# Swapping side chains on a nanobody against a GIY-YIG nuclease

A tryptophan on one of the target's strands is the landmark of this site, with aliphatic side chains and a glutamate-rich loop nearby. The target is a GIY-YIG nuclease family protein from Paenibacillus vulneris, possibly just one domain of it, and the binder is a nanobody.

Target sequence: MSIDEKNYIYLFLDKNEEIIYVGKTKNLTTRLEKQHFTRSGHLPFDCYYRTETILYAQIESEVSMSIYEIYYINKYQPEYNDTHKYKESDIQIDLPELNWVEYKDTGKLKHRTKTKKCSAHMIQARLRDNRDDDLIKAMNELPEYVDKSDIIREALRAYFFDKNLTP

Starting nanobody: DVQLQESGGGLVQAGGSLRLSCAASGSLRSFKKVGWWRQAPGKEREFVARISKNGIRVLADSVKGRFTISIDSAENTLALQMNRLKPEDTAVYYCFAEDDTLYWGQGTQVTVSS

Co-folded model of the target and the binder:
Amino acid sequence: MSIDEKNYIYLFLDKNEEIIYVGKTKNLTTRLEKQHFTRSGHLPFDCYYRTETILYAQIESEVSMSIYEIYYINKYQPEYNDTHKYKESDIQIDLPELNWVEYKDTGKLKHRTKTKKCSAHMIQARLRDNRDDDLIKAMNELPEYVDKSDIIREALRAYFFDKNLTP
Amino acid sequence: DVQLQESGGGLVQAGGSLRLSCAASGSLRSFKKVGWWRQAPGKEREFVARISKNGIRVLADSVKGRFTISIDSAENTLALQMNRLKPEDTAVYYCFAEDDTLYWGQGTQVTVSS
């Protein structure tokens, strides 16, 4: 019997109520606020951006938590789950249904959605030491009269609207 | 055009139970979500519970463990089983169904006396 453990499974849902990720954790707040919805979250950024609603359910035991995670992954086939997802699984059992609770975000979940506070659209990215050194050098060599924001806008337009640059 | 009709409200002592039902003129399973909101006198409407089209059930934290939501597809009714009722559960309970449009029922009064 785990005296201090709190076992959670959680769901990321998009705007259409589709389940796009299933996870488990013993520390829900840390997992969501410090690990997932941060700059270092391990899932593709698209997953965090698409997430509209987060649901969670407390499970009484660690073993049951793991069973429910695998069950939900295979029942709903979430787009962003890779581990424990079987393409042609035919689940032969039905687990008791869970009653989910919505995780209330007080503004601490970063990268959740861009639909709020879009009075002025802003995109920014940190250029990384030792990985983006060529970009850092090029930007530092620009003449003072060049508007760096214009360069960023032109690069974005090329990516989205110039098909020579996109797949 | 969807019509929703609640039933099952009434007066009950604290600790008691009530079961609310919502009958719908259209298939409840066809909506993105169906569920219940409530409104106590002088307060804003408060979410109680919903079922999404994918079958996921969501409850407000204040009623988790006490309330259960379900759909009877054969009868095309939405139910809210309310157990261990408290005076603070006193409110008008509204059934809702949502797709592109949000539909509401007329409401049913639940009064929990001490």
């Amino acid at each position: 019997m785990s005296i201090d453990e709190k076992n959670y499974i959680y769901l990321f849902l998009d705007k259409n109520e589709e389940i796009i990720y299933v996870g488990k954790t013993k520390n829900l707040t840390t997992r969501l606020e410090k690990q997932h919805f941060t700059r270092s979250g391990h899932l593709p950024f698209d997953c965090y951006y698409r997430t509209e609603t987060i649901l969670y359910a407390q499970i009484e035991s660690e073993v049951s938590m793991s069973i429910y995670e695998i069950y939900y992954i295979n029942k709903y086939q979430p787009e962003y789950n890779d581990t424990h997802k079987y393409k042609e699984s035919d689940i032969q059992i039905d687990l008791p249904e869970l009653n989910w609770v919505e995780y209330k975000d007080t503004g601490k979940l970063k990268h959740r959605t861009k639909t709020k506070k879009c009075s002025a659209h802003m995109i920014q990215a940190r250029l990384r030491d030792n990985r983006d050194d060529d970009l850092i050098k090029a930007m530092n060599e620009l003449p003072e009269y060049v508007d760096k924001s214009d360069i960023i806008r032109e690069a974005l337009r090329a990516y989205f609207f110039d098909k020579n640059l996109t797949p | 055009d969807v019509q929703l009709q609640e039933s099952g409200g009434g007066l009950v002592q604290a600790g008691g139970s009530l079961r609310l039902s919502c009958a719908a003129s259209g298939s409840l399973r066809s909506f993105k979500k169906v569920g219940w909101w409530r409104q106590a006198p002088g307060k804003e409407r408060e979410f109680v519970a919903r079922i999404s089209k994918n079958g996921i059930r969501v409850l407000a934290d204040s009623v988790k463990g006490r309330f259960t939501i379900s759909i009877d597809s054969a009868e095309n009714t939405l139910a809210l089983q309310m157990n261990r009722l408290k005076p603070e559960d006193t409110a008008v309970y509204y059934c809702f169904a949502e797709d592109d449009t949000l539909y509401w029922g007329q409401g049913t009064q639940v009064t929990v006396s001490s």

All structures here are models, and every verdict on binding is a prediction computed from them, not a measurement. Numbering is sequential along each chain, with no antibody scheme.

The starting nanobody works mainly through CDR2, whose R57 and L59 pair backbone to backbone with that tryptophan, target W100. Each variant is compared with the parent sequence, meaning the best design so far.

## V58->F

Binder V58, in CDR2, packs against target L55, W100 and V101. Probably, V58->F leaves the binder holding the target far less tightly, as the prediction yields no reliable complex. A phenyl ring may be too big for this spot beside the paired backbones. V58 stays.

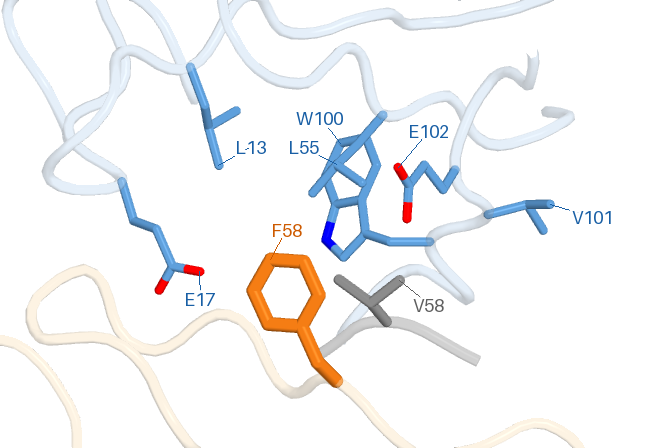
V58->F near target L55, W100, V101 and E102, with the old side chain in gray, the new one in orange and target residues in blue. Throughout, dashed lines are the polar contacts of just the one model drawn; the text counts only contacts that most of the models share.

## K32->L and K53->H

Binder K32, in CDR1, only grazes target N16, and K53, in CDR2, has no lasting contact. Grafting both swaps onto the parent sequence improves its predicted grip.

L32 packs against target N16 and E17, while H53 hydrogen bonds to the N16 backbone and to E18. Shorter, less flexible side chains seem to settle better on this loop, though the credit can't be divided. Both carry forward.

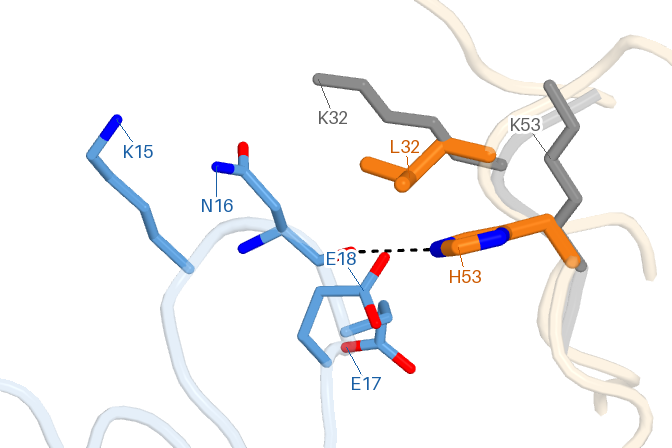
K32->L and K53->H beside target N16, E17 and E18.

## L32->F, R57->T and L59->F

Binder L32 rests on target N16 and E17. R57 forms a salt bridge with target E97, L59 packs on N99, and both pair with the W100 backbone. Introduced together, these swaps give a predicted affinity that is badly compromised.

No trustworthy pose emerges. Losing the salt bridge or crowding the loop could be responsible, but no single swap can be blamed. The parent sequence stands.

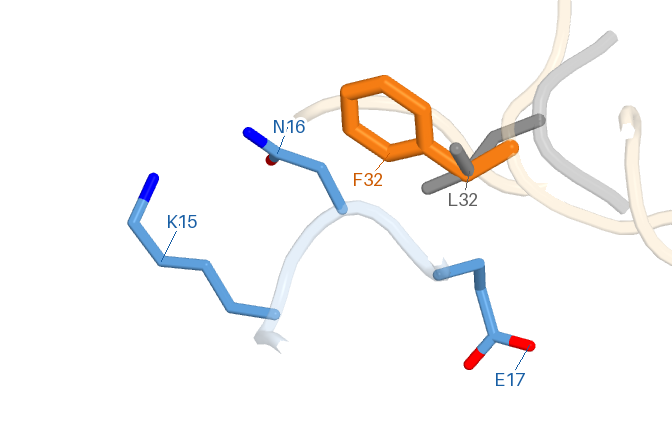
L32->F beside target K15, N16 and E17.

## S52->Y

Binder S52, in CDR2, sits against target E17 and hydrogen bonds to it. All told, the S52->Y variant is predicted to bind more weakly.

Y52 packs on target L13 and E17 but loses the hydrogen bond. Binder L32 and H53 also let go of N16, and R50 loses a salt bridge to E17. The ring likely pushes the target loop away from its partners, so serine stays.

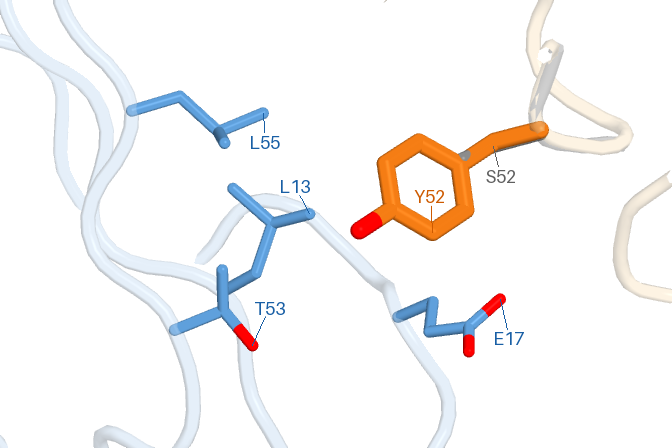
S52->Y near target L13, E17, T53 and L55.

## N54->L, G55->D and R57->I

In CDR2, N54 hydrogen bonds to the target's E17 backbone and, through its own backbone, to Y76. G55 brushes target E97, and R57 engages E97 and W100. Probably, these swaps leave the binder holding on about as tightly, going by the model.

L54 packs on target I19 and Y76 and keeps the backbone bond. D55 only brushes E97, I57 hardly reaches E97 or W100, and binder L32, R50 and S52 lose interactions with E17. Gains and losses may cancel. The parent sequence is unchanged.

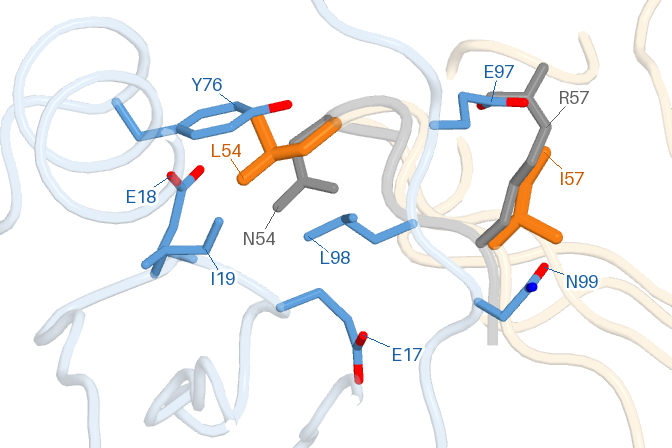
N54->L and R57->I with target I19, Y76 and E97.

## L32->R, K33->Y and N54->V

Binder L32 packs on target N16 and E17, its CDR1 neighbor K33 forms a salt bridge with E17, and N54 bonds to E17 and Y76. Grafting these swaps onto the parent sequence greatly loosens its predicted grip.

The model finds no convincing complex. Removing the lysine's charge beside an acidic loop is one plausible cause among several. None is kept.

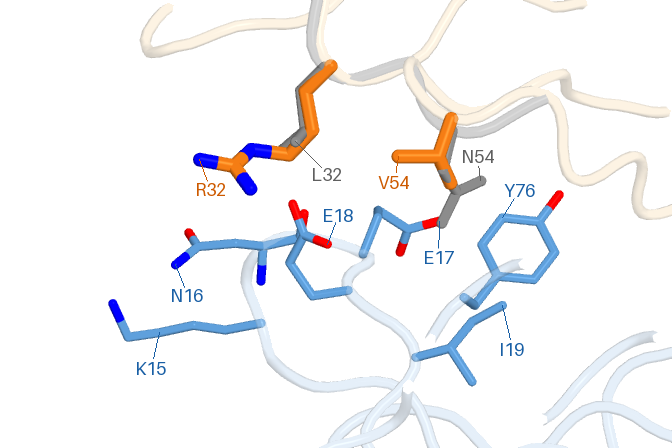
N54->V and L32->R laid onto the earlier design's pose, near target N16, E17, I19 and Y76.

## N54->Y

Binder N54 links the target's E17 backbone and Y76 through hydrogen bonds. Introduced alone, N54->Y gives a lower predicted affinity.

Y54 lies against target E17 and E18, with no bond to Y76. Binder R50 and S52 lose their polar links to E17, and H53 its bond to N16. The ring seems too large to tuck in by Y76 and disturbs the loop instead. The swap is dropped.

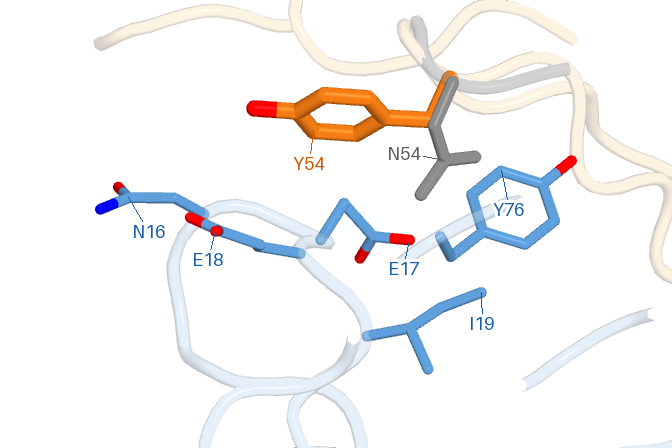
N54->Y among target E17, E18, I19 and Y76.

## L59->P

Binder L59 packs on target N99 and pairs with the W100 backbone. All told, the L59->P variant binds more weakly in the prediction.

P59 only skims N99 and W100. Proline has no backbone NH to donate, which likely explains the lost pairing. New packing by binder I56 on target L11, and by K64 on N99, apparently can't compensate. The proline is discarded.

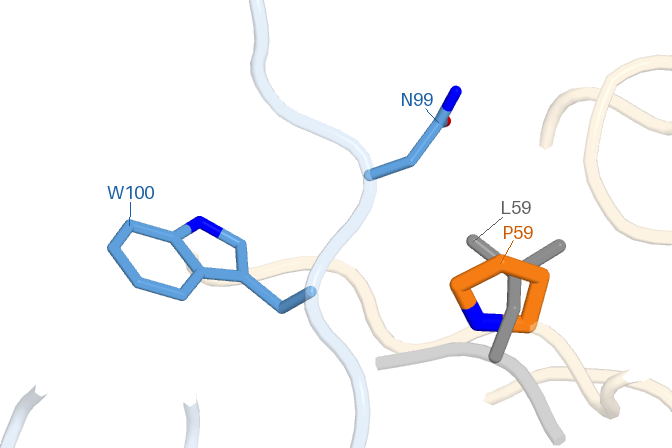
L59->P beside target N99 and W100.

## G55->D, I56->L and L59->F

Binder G55 grazes target E97, I56 packs on I19, Y76 and W100, and L59 meets N99 and W100. Probably, this CDR2 trio leaves the binder gripping more tightly, as modeled.

L56 packs on target L11, I19 and W100, trading Y76 for L11. F59 preserves both the N99 packing and the backbone pairing, and D55 has no steady partner. Leucine may fit the hydrophobic patch better, but nothing isolates its effect. All three carry forward.

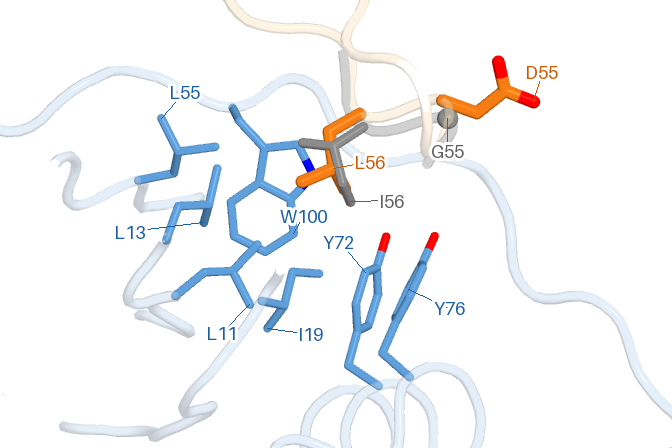
I56->L and G55->D near target L11, I19, Y76 and W100.

## L56->N and F59->R

Binder L56 sits on target L11, I19 and W100, while F59 covers N99 and pairs with W100. Grafting these swaps onto the parent sequence sharply loosens its predicted grip.

No dependable pose results. Burying a polar amide in a greasy patch is usually costly, although the arginine may contribute too. Both are rejected.

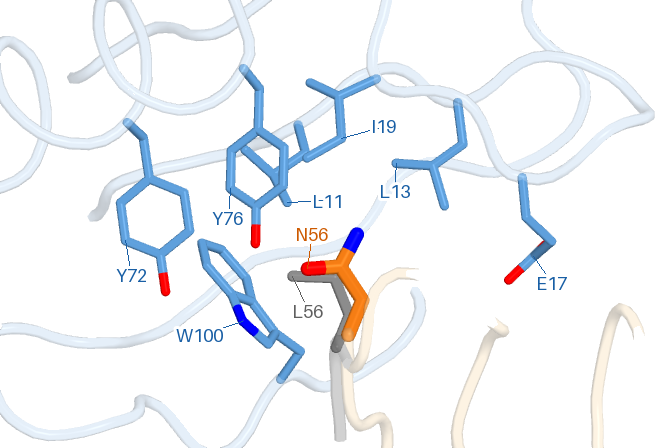
L56->N laid onto the earlier design's pose, near target L11, I19 and W100.

## N54->L

Binder N54 still hydrogen bonds to the target's E17 backbone and to Y76. Introduced by itself, N54->L gives a predicted affinity that is improved.

L54 packs on target I19 and Y76 and retains the backbone bond to Y76. That hydrophobic contact apparently outweighs losing the asparagine's bond, along with the contacts of binder L32 and R50 with E17. The earlier tie involving this swap may reflect the accompanying R57->I, though the background also differed. L54 joins the parent sequence.

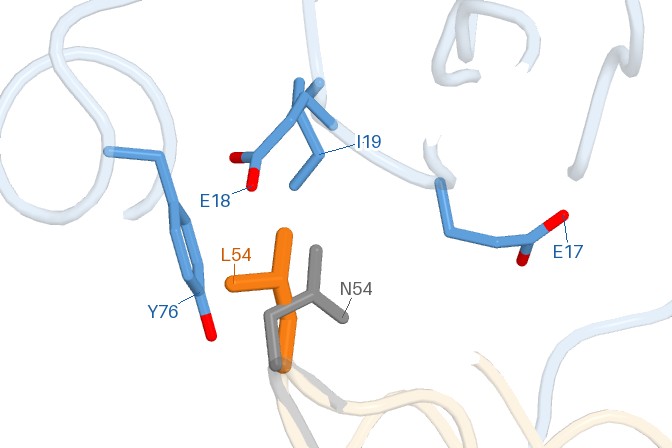
N54->L beside target E17, I19 and Y76.

## L54->Y, L56->Y and F59->M

Binder L54 contacts target I19 and Y76, L56 contacts L11, L13, I19 and W100, and F59 contacts N99 and W100. All told, this variant is predicted to bind far more weakly.

It has no credible docked structure. The tyrosines likely overfill space that suits leucine, in line with the earlier N54->Y result, while the methionine's role is unknown. Nothing carries forward.

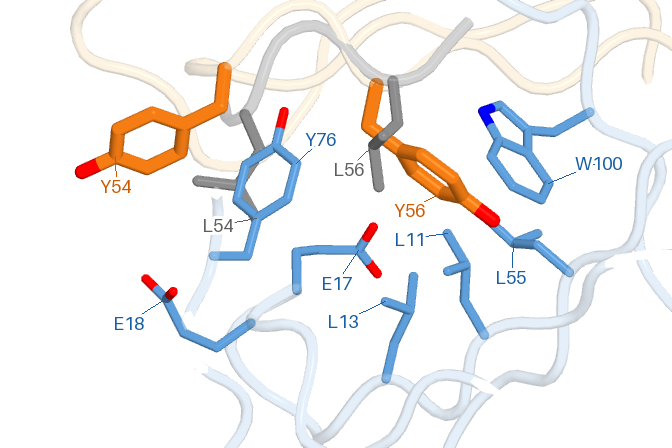
L56->Y and L54->Y laid onto the earlier design's pose, near target L11, L13, Y76 and W100.

## K33->H, E98->K and T101->D

Binder K33 packs against target E17 and forms a salt bridge with it. Binder E98 and T101, in CDR3, have no stable target contact. Probably, these swaps leave the binder with about the same predicted hold.

H33 packs on E17 and hydrogen bonds to it, perhaps standing in for the salt bridge. Binder H53 loses its bond to E18, and both CDR3 positions remain unengaged. The parent sequence stands.

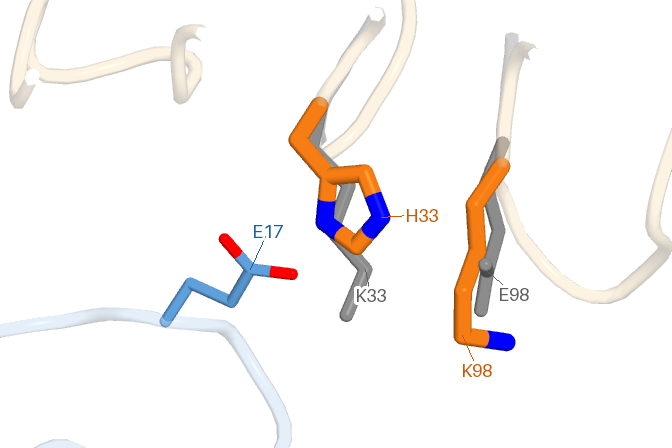
K33->H and E98->K, with target E17.

## K33->H and T101->D

Again binder K33 starts out paired with target E17, and T101 has no steady partner. Grafting just these two swaps onto the parent sequence loosens its predicted grip.

Here H33 hardly touches E17, and D101 stays unengaged. Comparison with the previous variant suggests that E98->K offsets a loss, perhaps through overall charge, but it makes no contact that would explain this. Neither swap is kept.

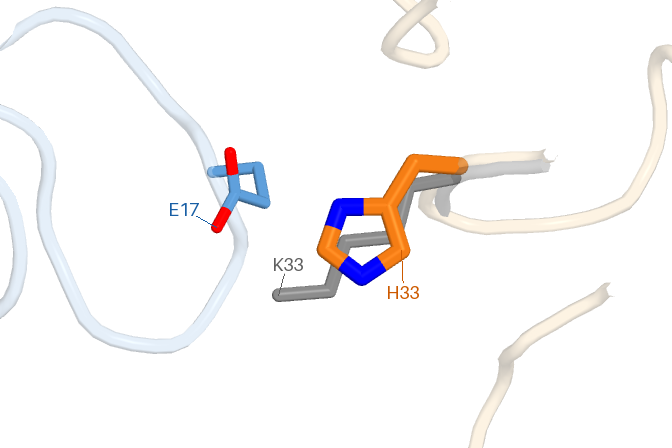
K33->H beside target E17.

## V58->L

Binder V58 nestles against target L55, W100 and V101. Introduced into the binder, V58->L gives a predicted affinity that is severely compromised.

L58 keeps those partners and also reaches target E102. However, binder R50 trades its E102 salt bridge for one with E17, K33 stops packing on E17, and H53 loses its bond to E18. As with phenylalanine, extra bulk here seems to upset the fit. Valine stays.

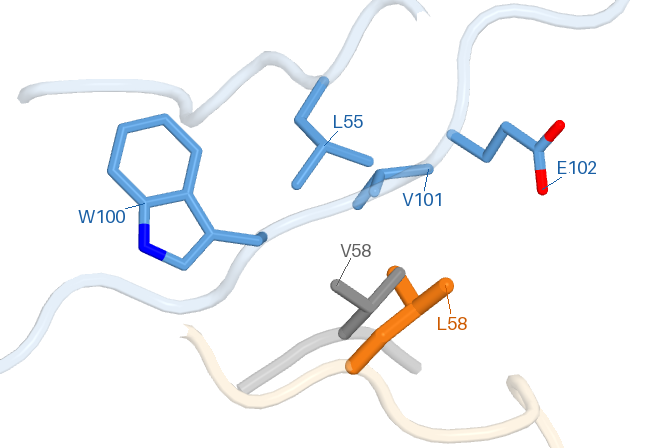
V58->L against target L55, W100, V101 and E102.

## K33->H

This swap alone replaces the binder lysine that packs and pairs with target E17. All told, the K33->H variant is expected to bind more weakly.

H33 makes only glancing contact with E17, although binder L32 regains its packing there. Histidine is shorter and mostly neutral, so it is likely an unreliable substitute for the salt bridge. K33 stays.

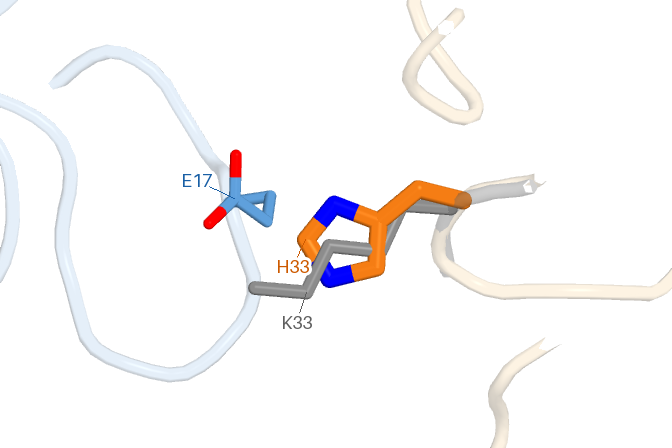
K33->H next to target E17.

## R57->P

Binder R57 now packs on target E97, hydrogen bonds to its backbone, and pairs with the W100 backbone. Probably, R57->P leaves the binder holding on less tightly, according to the model.

P57 keeps the E97 packing and the W100 pairing, presumably through its carbonyl, but loses the E97 hydrogen bond. Binder L54 also loses its bond to Y76, and L56 comes off L11 and W100. The rigid ring likely distorts CDR2, and arginine is retained.

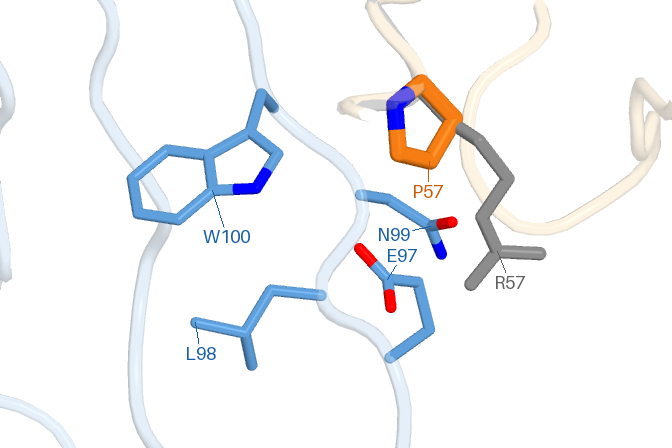
R57->P along target E97, L98, N99 and W100.

## The best design and what the target wants

The best design carries K32->L, K53->H, N54->L, G55->D, I56->L and L59->F. It is predicted to bind far better than the starting nanobody, with a confidently modeled interface.

Final sequence: DVQLQESGGGLVQAGGSLRLSCAASGSLRSFLKVGWWRQAPGKEREFVARISHLDLRVFADSVKGRFTISIDSAENTLALQMNRLKPEDTAVYYCFAEDDTLYWGQGTQVTVSS

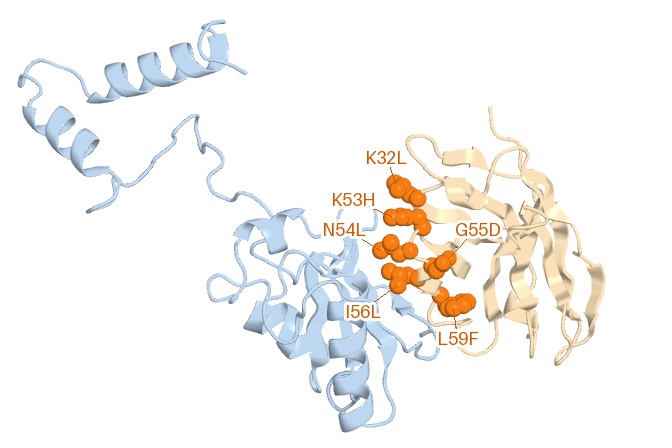
The whole final complex, with the target pale blue, the binder pale orange and side chains that differ from the start as orange spheres.

The predictions favor an interface carried by CDR2. Binder positions 57 and 59 pair with the backbone of target W100, with arginine at 57 reaching E97 and leucine or phenylalanine at 59 covering N99. Leucines at 54 and 56 suit the hydrophobic surface of target L11, L13, I19, Y76 and W100, and position 58 favors a compact valine.

Around that core, the models favor polar partners for the target's glutamates: binder K33 for E17, H53 for E18 and R50 for E102. Binder L32 rests on target N16, and framework K64 on V101.

They disfavor proline at 57 or 59, tyrosine at 52 or 54, leucine or phenylalanine at 58, and histidine alone in place of K33. Asparagine and tyrosine at 56 also look risky, though each appears only alongside other swaps.